Editing an antibody against a bacterial carrier domain

The target is a carrier domain-containing protein from the Terrabacteria group, or one domain of it: MADERNEVLDAIRTRVASLTGKDASEFSEDTSFKDLQLKSVQYSQLTTYLEDEFDAEVPYMTFRRKETFGDAADYVVELLDM

The starting binder is an antibody Fv: VH: QVQLTESGPGLVAPSQSLSITCTVSGFSLSDKDMHWVRQPPGKGLEWLVVISSDGDESYNSALKSRLSISKDNSKSQVFLKMNSLQTDDTAMYYCARSRAFDYWGQGTTLTVSS VL: DIELTQSPATLSVTPGDSVSLSCRASQSVGKWLHWYQQKSHESPRLLIKYAKRLESGIPSRFSGSGSGTDFTLSINSVETEDFGMYFCQQEASLPLTFGGGTKLEIK

Folding the sequences together gives this model.
């Protein structure tokens, strides 16, 4: 659902904002993870937060390969609908 | 059921090296970050190092020159090595999972004494 | 490094009292703060994640509040099994750091 996808996008933006020291409003579904240069430990901070927020397992290696926030959100929504 | 178990030498002389092992069960090391945290007797907790599920490492900069971490996913083991031990390295050493540390081992005591 | 200052260092109470433990960060950590309990001769136990989220299996008498630099762990009607050390920990930035702890002891 669009609401569910937006909730996941908001959670991604929130955690990435804290990890980068930037404002969440700087990020959109088109934001590329590669441009952020996050360390692996920061990616796991993000996936752990998403698991806790949505009460789901979020496979790290698959999540890690998503290019944009939108792609990552689509993946998490797919996990929630299973 | 998730379990973490540390094993180490117990007593080590100054200037020697520490090697300790964390053996895990109930999850795969390819899925979770693993950390080492120490606690000197009667004192607080100090984070040392993390190894990520994909193998990347991040160290507490105060100790980075003396620490190394590695793991063997197939053996479900995480390894900590610390060089140039001094008496103030005496502590309980814990491995812990993730980073809200939801699971901790029982700890292994290291005493650095001549 | 982000320094976490816990107060008081020791809190002496009678079972049934309600208490609040403070953790203050040297700079904002947002909501990225966790609370642990450690009883004598035991490993730490996670109580609360992300300032306010109660960990599964933790009694509801425990609660967390705060954001930014000021955080509180509250215990409503302390039970005898609650005595021990309490630590806060931030995960806003590396290195991960812990507070010095608050000892909750029987009056």
């Amino acid at each position: 659902m669009a609401d569910e996808r937006n909730e996941v996008l908001d959670a991604i933006r929130t955690r990435v904002a804290s990890l980068t020291g930037k404002d969440a409003s700087e990020f959109s579904e088109d934001t590329s993870f590669k441009d952020l240069q996050l360390k692996s430990v920061q990616y796991s901070q993000l996936t752990t937060y998403l698991e806790d927020e949505f009460d789901a397992e979020v496979p790290y290696m698959t999540f890690r390969r998503k290019e944009t926030f939108g792609d990552a959100a689509d993946y998490v929504v797919e996990l929630l609908d299973m | 059921q998730v379990q973490l178990t540390e094993s180490g030498p117990g007593l080590v002389a100054p200037s020697q090296s520490l090697s300790i092992t964390c053996t895990v069960s109930g999850f795969s090391l390819s899925d979770k970050d693993m950390h080492w945290v120490r606690q000197p007797p009667g004192k607080g907790l100090e984070w040392l190092v993390v190894i990520s599920s994909d193998g990347d490492e991040s160290y507490n900069s105060a100790l980075k020159s003396r620490l190394s971490i590695s793991k063997d996913n197939s053996k479900s083991q995480v390894f900590l090595k610390m060089n140039s031990l001094q008496t103030d390295d005496t502590a309980m050493y814990y491995c812990a999972r993730s980073r809200a540390f939801d699971y901790w081992g029982q700890g292994t005591t290291l005493t650095v004494s001549s | 490094d982000i320094e976490l200052t816990q107060s008081p260092a020791t809190l002496s109470v009678t079972p049934g009292d309600s208490v609040s433990l403070s953790c203050r960060a040297s700079q904002s950590v947002g909501k990225w703060l966790h609370w642990y309990q450690q009883k004598s001769h035991e490993s730490p136990r996670l109580l609360i994640k992300y300032a306010k989220r109660l960990e599964s299996g933790i009694p509801s008498r425990f609660s967390g509040s705060g954001s930014g630099t000021d955080f509180t762990l509250s215990i409503n009607s302390v039970e005898t099994e609650d005595f021990g050390m309490y630590f806060c920990q931030q995960e806003a930035s590396l290195p991960l750091t812990f507070g010095g702890g608050t000892k909750l002891e029987i009056k």

The site is mostly helical, taking in Thr14 to Leu19, Lys39 to Glu53, Tyr60 and Arg64. Target residues carry no prefix, while H: and L: mark the binder's heavy and light chains, each numbered sequentially. Every structure and effect described here comes from computation, not measurement. Each edit is made to the baseline, the best design so far.

Problem: In CDR-L1, L:Trp32 lies against Thr14, Arg15, Ser18 and Tyr49 and hydrogen-bonds to Ser18. What is the expected binding outcome of L:Trp32Leu?

Solution: Probably greatly diminished binding, with no reliable placement on the target. Leucine is likely too small to cover this surface, and its side chain cannot hydrogen-bond.

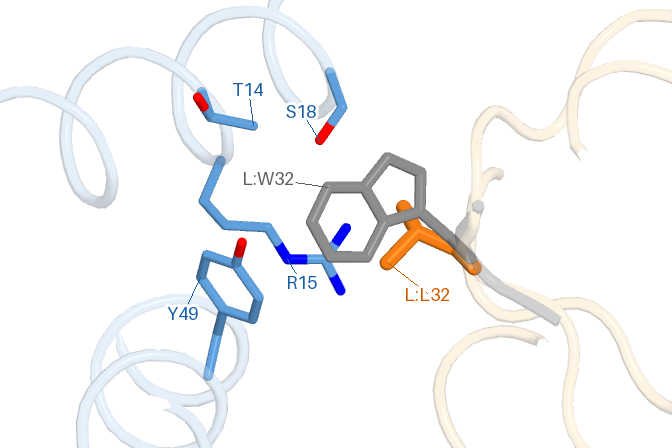
L:Trp32Leu overlaid on the baseline pose, with the old side chain gray, the new one orange, and target Thr14, Arg15, Ser18 and Tyr49 blue. Throughout, dashed lines are the polar contacts of just the one model drawn; the text goes by what most predictions agree on, which may be fewer bonds.

Problem: Can you tell whether L:Trp32Arg, replacing the same ring, improves affinity?

Solution: No, predicted affinity drops sharply, and the pose is again uncertain. Arginine can donate hydrogen bonds, but it lacks the broad ring and may repel Arg15.

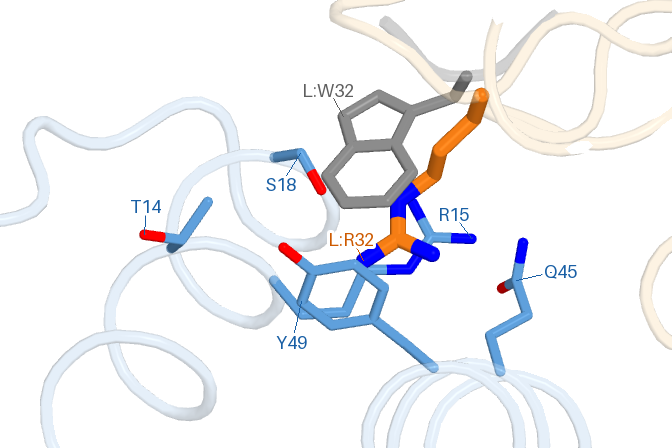
L:Trp32Arg overlaid near Thr14, Arg15, Ser18, Gln45 and Tyr49.

Problem: In CDR-L3, L:Glu91 forms a salt bridge with Arg15, and its backbone hydrogen-bonds to Gln45. Does L:Glu91Ser make a better binder?

Solution: No, a much worse one is predicted, with no dependable pose. Short, neutral serine presumably leaves Arg15 without its charge partner.

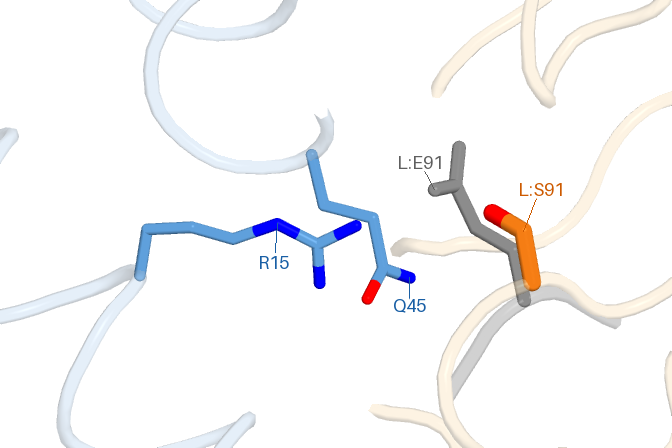
L:Glu91Ser overlaid near Arg15 and Gln45.

Problem: In CDR-H2, H:Ser52 rests against Ser40. Could H:Ser52Thr give a tighter hold?

Solution: Yes, the modelled hold is tighter, and this design becomes the baseline. Threonine touches both Ser40 and Val41, so its extra methyl group may improve the packing.

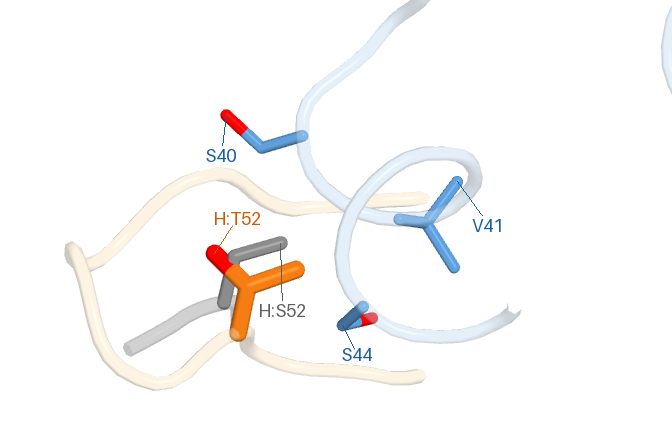
H:Ser52Thr beside Ser40, Val41 and Ser44.

Problem: In CDR-H1, H:Asp33 hydrogen-bonds to Ser44. What is the expected outcome of H:Asp33Leu?

Solution: Probably much weaker binding. Leucine contacts Val41 and Ser44, while H:Ser53 gains packing with Tyr60 and L:Glu91 with Gln45. These additions apparently cannot make up for taking a polar partner from Ser44.

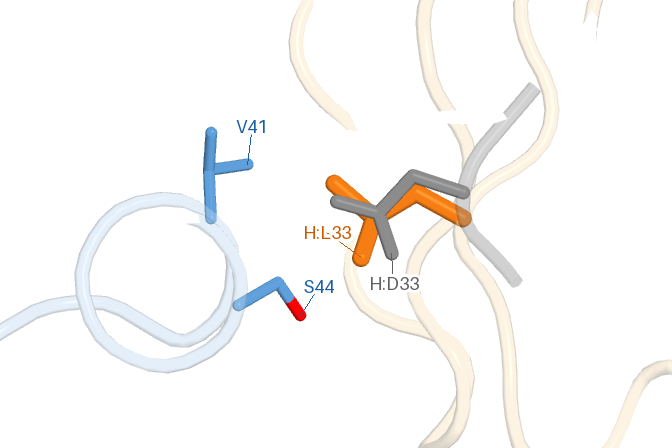
H:Asp33Leu beside Val41 and Ser44.

Problem: L:Glu91 now hydrogen-bonds to Arg15 and Gln45 in addition to its salt bridge. Would you say L:Glu91Gln improves affinity?

Solution: No, computed affinity falls steeply, and no convincing complex emerges. Glutamine has nearly the same shape as glutamate, which suggests that the charge is what matters.

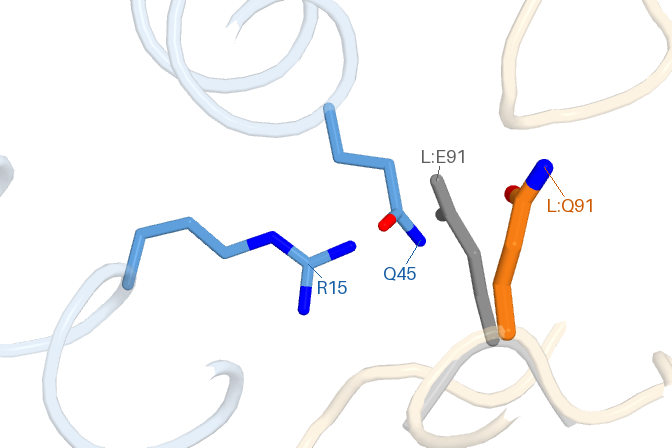
L:Glu91Gln overlaid near Arg15 and Gln45.

Problem: H:Asp33Glu lengthens the acid that bonds to Ser44. Does it make a better binder?

Solution: No, a worse one is predicted. Glutamate keeps the hydrogen bond and presses against Ser44, and H:Ser53 gains contact with Tyr60. The contacts do not explain the decline, though the longer chain may fit awkwardly.

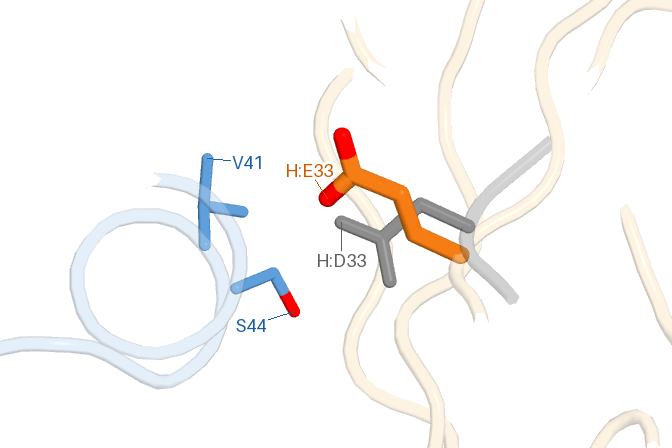
H:Asp33Glu beside Val41 and Ser44.

Problem: In CDR-L3, L:Ala92 only grazes Ser18. Could L:Ala92Thr tighten the hold?

Solution: No, the predicted hold stays similar, and the baseline keeps alanine. Threonine brushes Ser18 and Leu19, probably too lightly to matter.

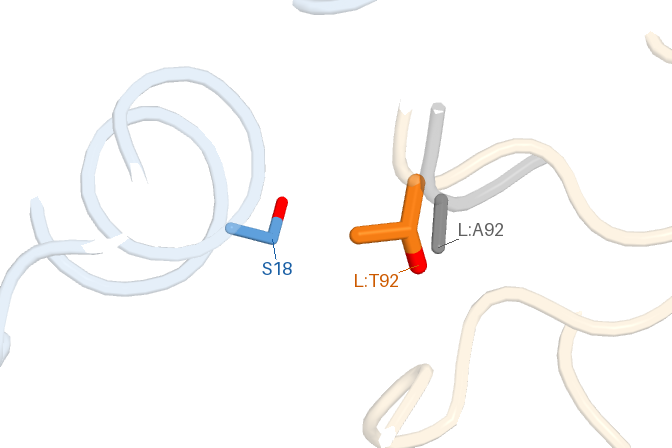
L:Ala92Thr beside Ser18.

Problem: The framework residue L:Lys49 lies against Asp52 and forms a salt bridge with it. What is the expected outcome of L:Lys49His?

Solution: Probably improved binding, and the edit joins H:Ser52Thr in the baseline. Histidine touches and hydrogen-bonds to Asp52, while L:Arg53 takes over the salt bridge. L:Glu91 trades its backbone bond to Gln45 for packing, and the hydrogen bonds from H:Asp54 to Ser40 and L:Tyr50 to Asp52 disappear. The benefit may come from a better arrangement of partners around Asp52.

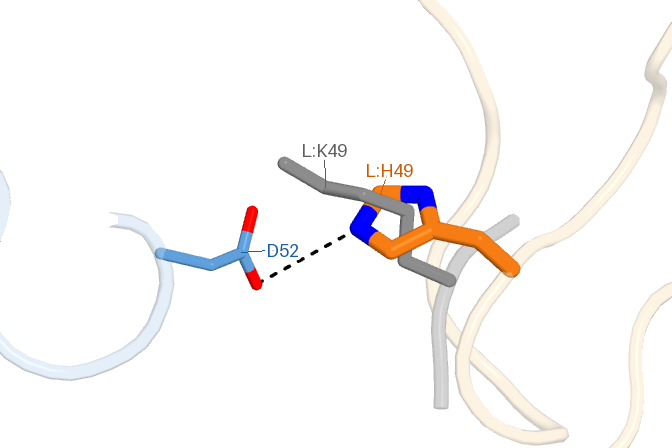
L:Lys49His beside Asp52.

Problem: L:Glu91 still pairs with Arg15, and both touches and hydrogen-bonds to Gln45. Can you tell whether L:Glu91Phe improves affinity?

Solution: No, predicted affinity drops heavily, leaving no trustworthy pose. A bulky nonpolar ring seems poorly suited to these polar neighbours.

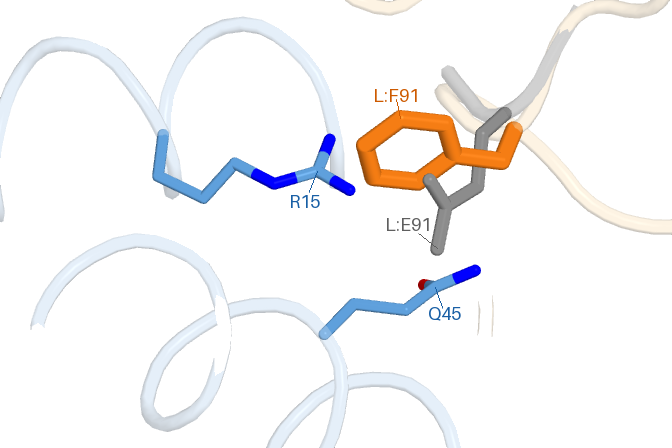
L:Glu91Phe overlaid near Arg15 and Gln45.

Problem: In CDR-L3, L:Leu94 sits against Val41. Does L:Leu94Asn make a better binder?

Solution: No, a far worse one is expected. Asparagine only skims Val41 and Gln45, and H:Val50 also loses Val41, although H:Asp54 regains its bond to Ser40. The polar amide likely breaks up a small hydrophobic cluster.

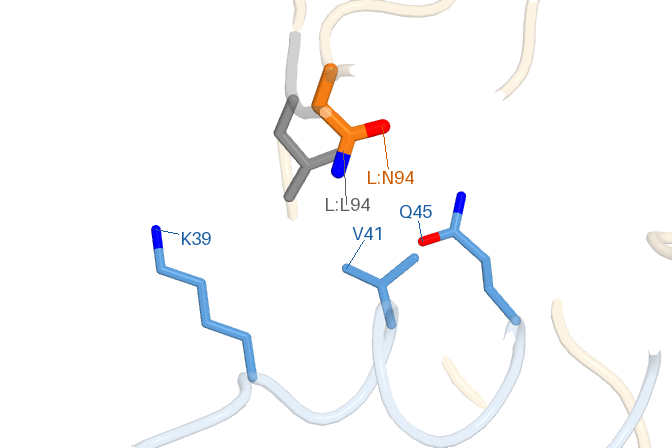
L:Leu94Asn beside Lys39, Val41 and Gln45.

Problem: L:Trp32 still spans Thr14, Arg15, Ser18 and Tyr49. Could L:Trp32Arg give the current baseline a tighter hold?

Solution: No, the modelled hold is much looser, and the binder cannot be placed with confidence. The intervening edits apparently do nothing to relieve the need for the ring.

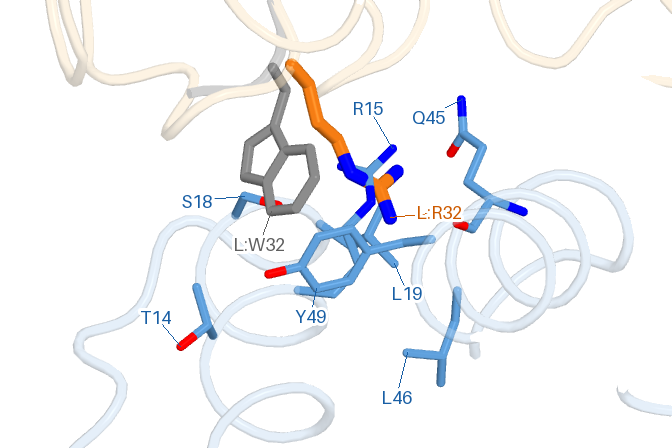
L:Trp32Arg overlaid among target residues including Thr14, Arg15, Ser18 and Tyr49.

Problem: H:Asp33 retains its bond to Ser44. What is the expected outcome of H:Asp33Glu with L:His49 now present?

Solution: Probably greatly diminished binding. Glutamate again touches and bonds to Ser44. New contacts link H:Lys32 to Glu51, H:Thr52 to Ser40 by a hydrogen bond, and H:Ser53 to Tyr60. However, H:Val50 loses Val41, H:Asp56 loses a bond to Ser40, and H:Arg99 loses Thr48. The extra length may shift the heavy-chain loops on the target.

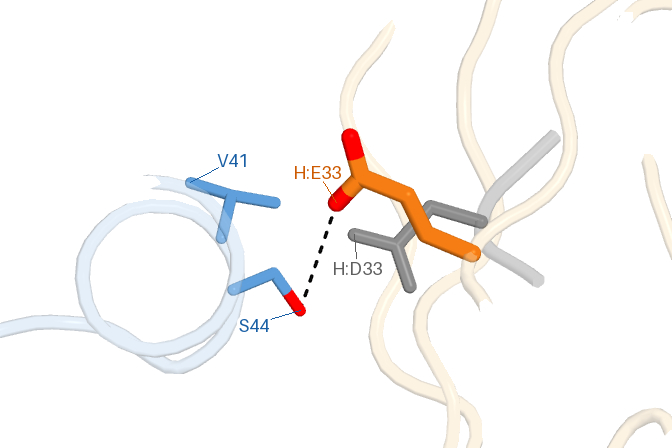
H:Asp33Glu beside Val41 and Ser44.

Problem: In CDR-H2, H:Asp54 touches and hydrogen-bonds to Tyr60 and forms a salt bridge with Arg64. Would you say H:Asp54Asn improves affinity?

Solution: No, computed affinity drops. Asparagine keeps only the packing against Tyr60. Across the interface, Asp52 loses its hydrogen bond with L:His49 and its bridge with L:Arg53, while regaining a bond with L:Tyr50. The missing charge opposite Arg64 is a likely cause.

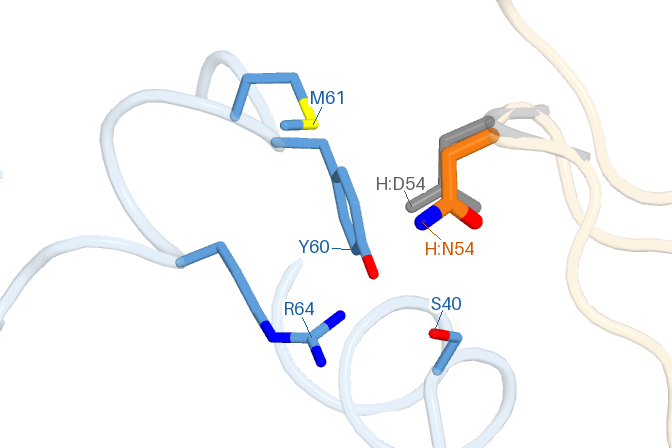
H:Asp54Asn beside Ser40, Tyr60, Met61 and Arg64.

Problem: H:Thr52 contacts Ser40 and Val41. Does H:Thr52Ser, restoring the original residue, make a better binder?

Solution: Yes, it is predicted to, and this design becomes the baseline. Serine stays against Ser40 and now hydrogen-bonds to the Val41 backbone, while H:Asp54 recovers its bond to Ser40. Threonine is favored alongside L:Lys49 and serine alongside L:His49, so the preference may depend on how the whole antibody sits.

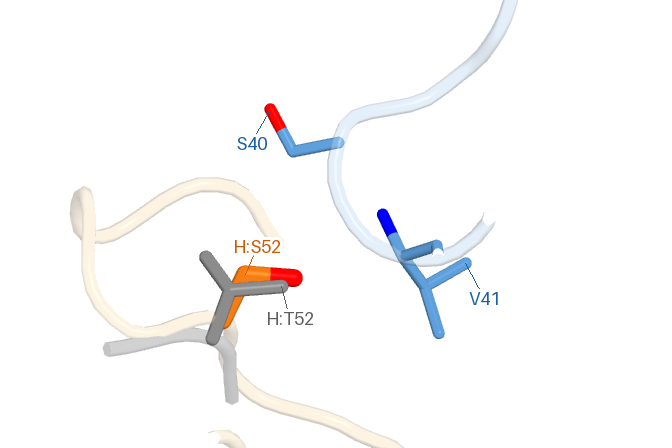
H:Thr52Ser beside Ser40 and Val41.

Problem: L:Glu91 holds Arg15 through a salt bridge and a backbone hydrogen bond, and leans on Gln45. Could L:Glu91Asn tighten the hold?

Solution: No, the predicted hold is far looser, with no reliable pose. Like the other replacements here, asparagine lacks the negative charge that Arg15 appears to need.

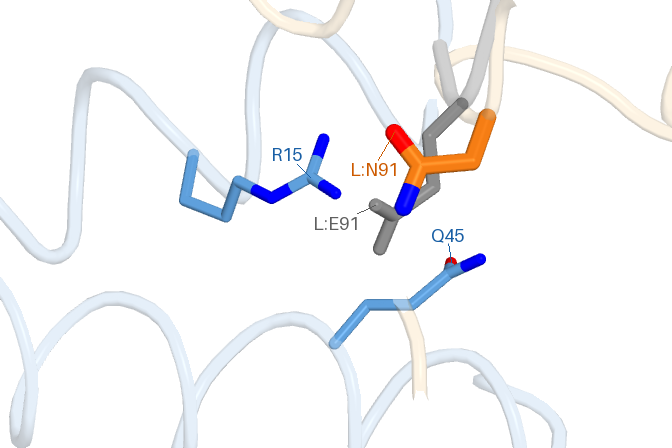
L:Glu91Asn overlaid near Arg15 and Gln45.

Problem: In CDR-H2, H:Val50 nestles against Val41. What is the expected outcome of H:Val50Met?

Solution: Probably much weaker binding, and the pose is too uncertain to show why. Methionine is also hydrophobic, but it may be too long for this space.

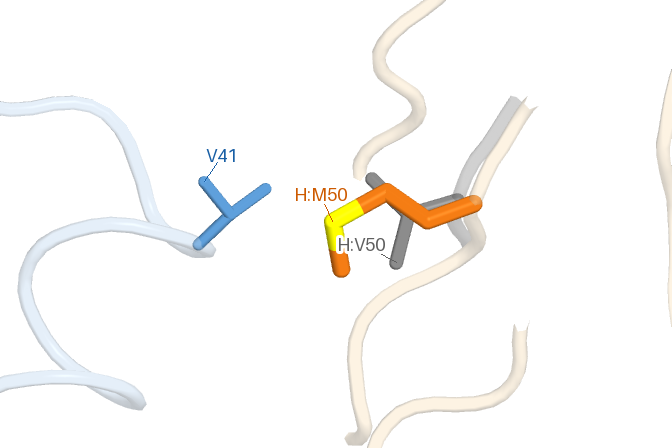
H:Val50Met overlaid near Val41.

The best design overall is the baseline reached with H:Thr52Ser: VH: QVQLTESGPGLVAPSQSLSITCTVSGFSLSDKDMHWVRQPPGKGLEWLVVISSDGDESYNSALKSRLSISKDNSKSQVFLKMNSLQTDDTAMYYCARSRAFDYWGQGTTLTVSS VL: DIELTQSPATLSVTPGDSVSLSCRASQSVGKWLHWYQQKSHESPRLLIHYAKRLESGIPSRFSGSGSGTDFTLSINSVETEDFGMYFCQQEASLPLTFGGGTKLEIK

Its predicted binding is far better than that of the starting antibody, and its interface is modelled with confidence. Because the two heavy-chain edits carried forward cancel out, L:Lys49His is the only net change.

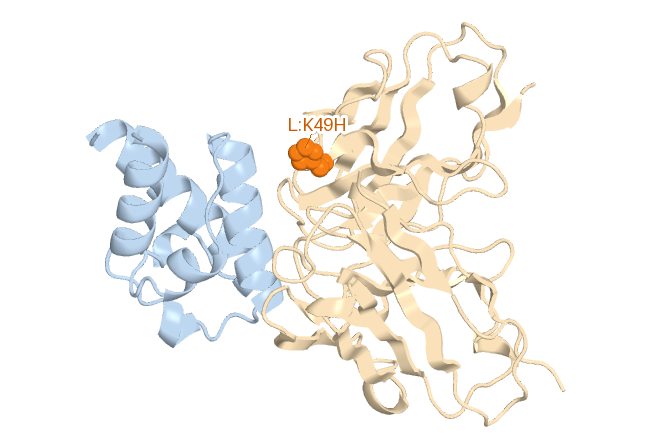
The whole final complex, with the target pale blue, the binder pale orange and L:His49 as orange spheres.

On the light chain, the predictions favor a broad aromatic ring at L:Trp32 to cover Arg15, Ser18 and Tyr49, and a negative charge at L:Glu91 to pair with Arg15. Beside Asp52 they prefer L:His49 to lysine, with L:Arg53 supplying the positive charge.

Around Val41 they favor the hydrophobic pair L:Leu94 and H:Val50. The heavy chain also does best with short acids, H:Asp33 for Ser44 and H:Asp54 for Tyr60 and Arg64, and with the small hydroxyl of H:Ser52 once L:His49 is present. L:Ala92 accepts threonine without benefit.

The predictions argue against replacing the tryptophan, neutralizing any of these acids, making L:Leu94 polar, or lengthening H:Asp33 or H:Val50, even when an edit brings new contacts.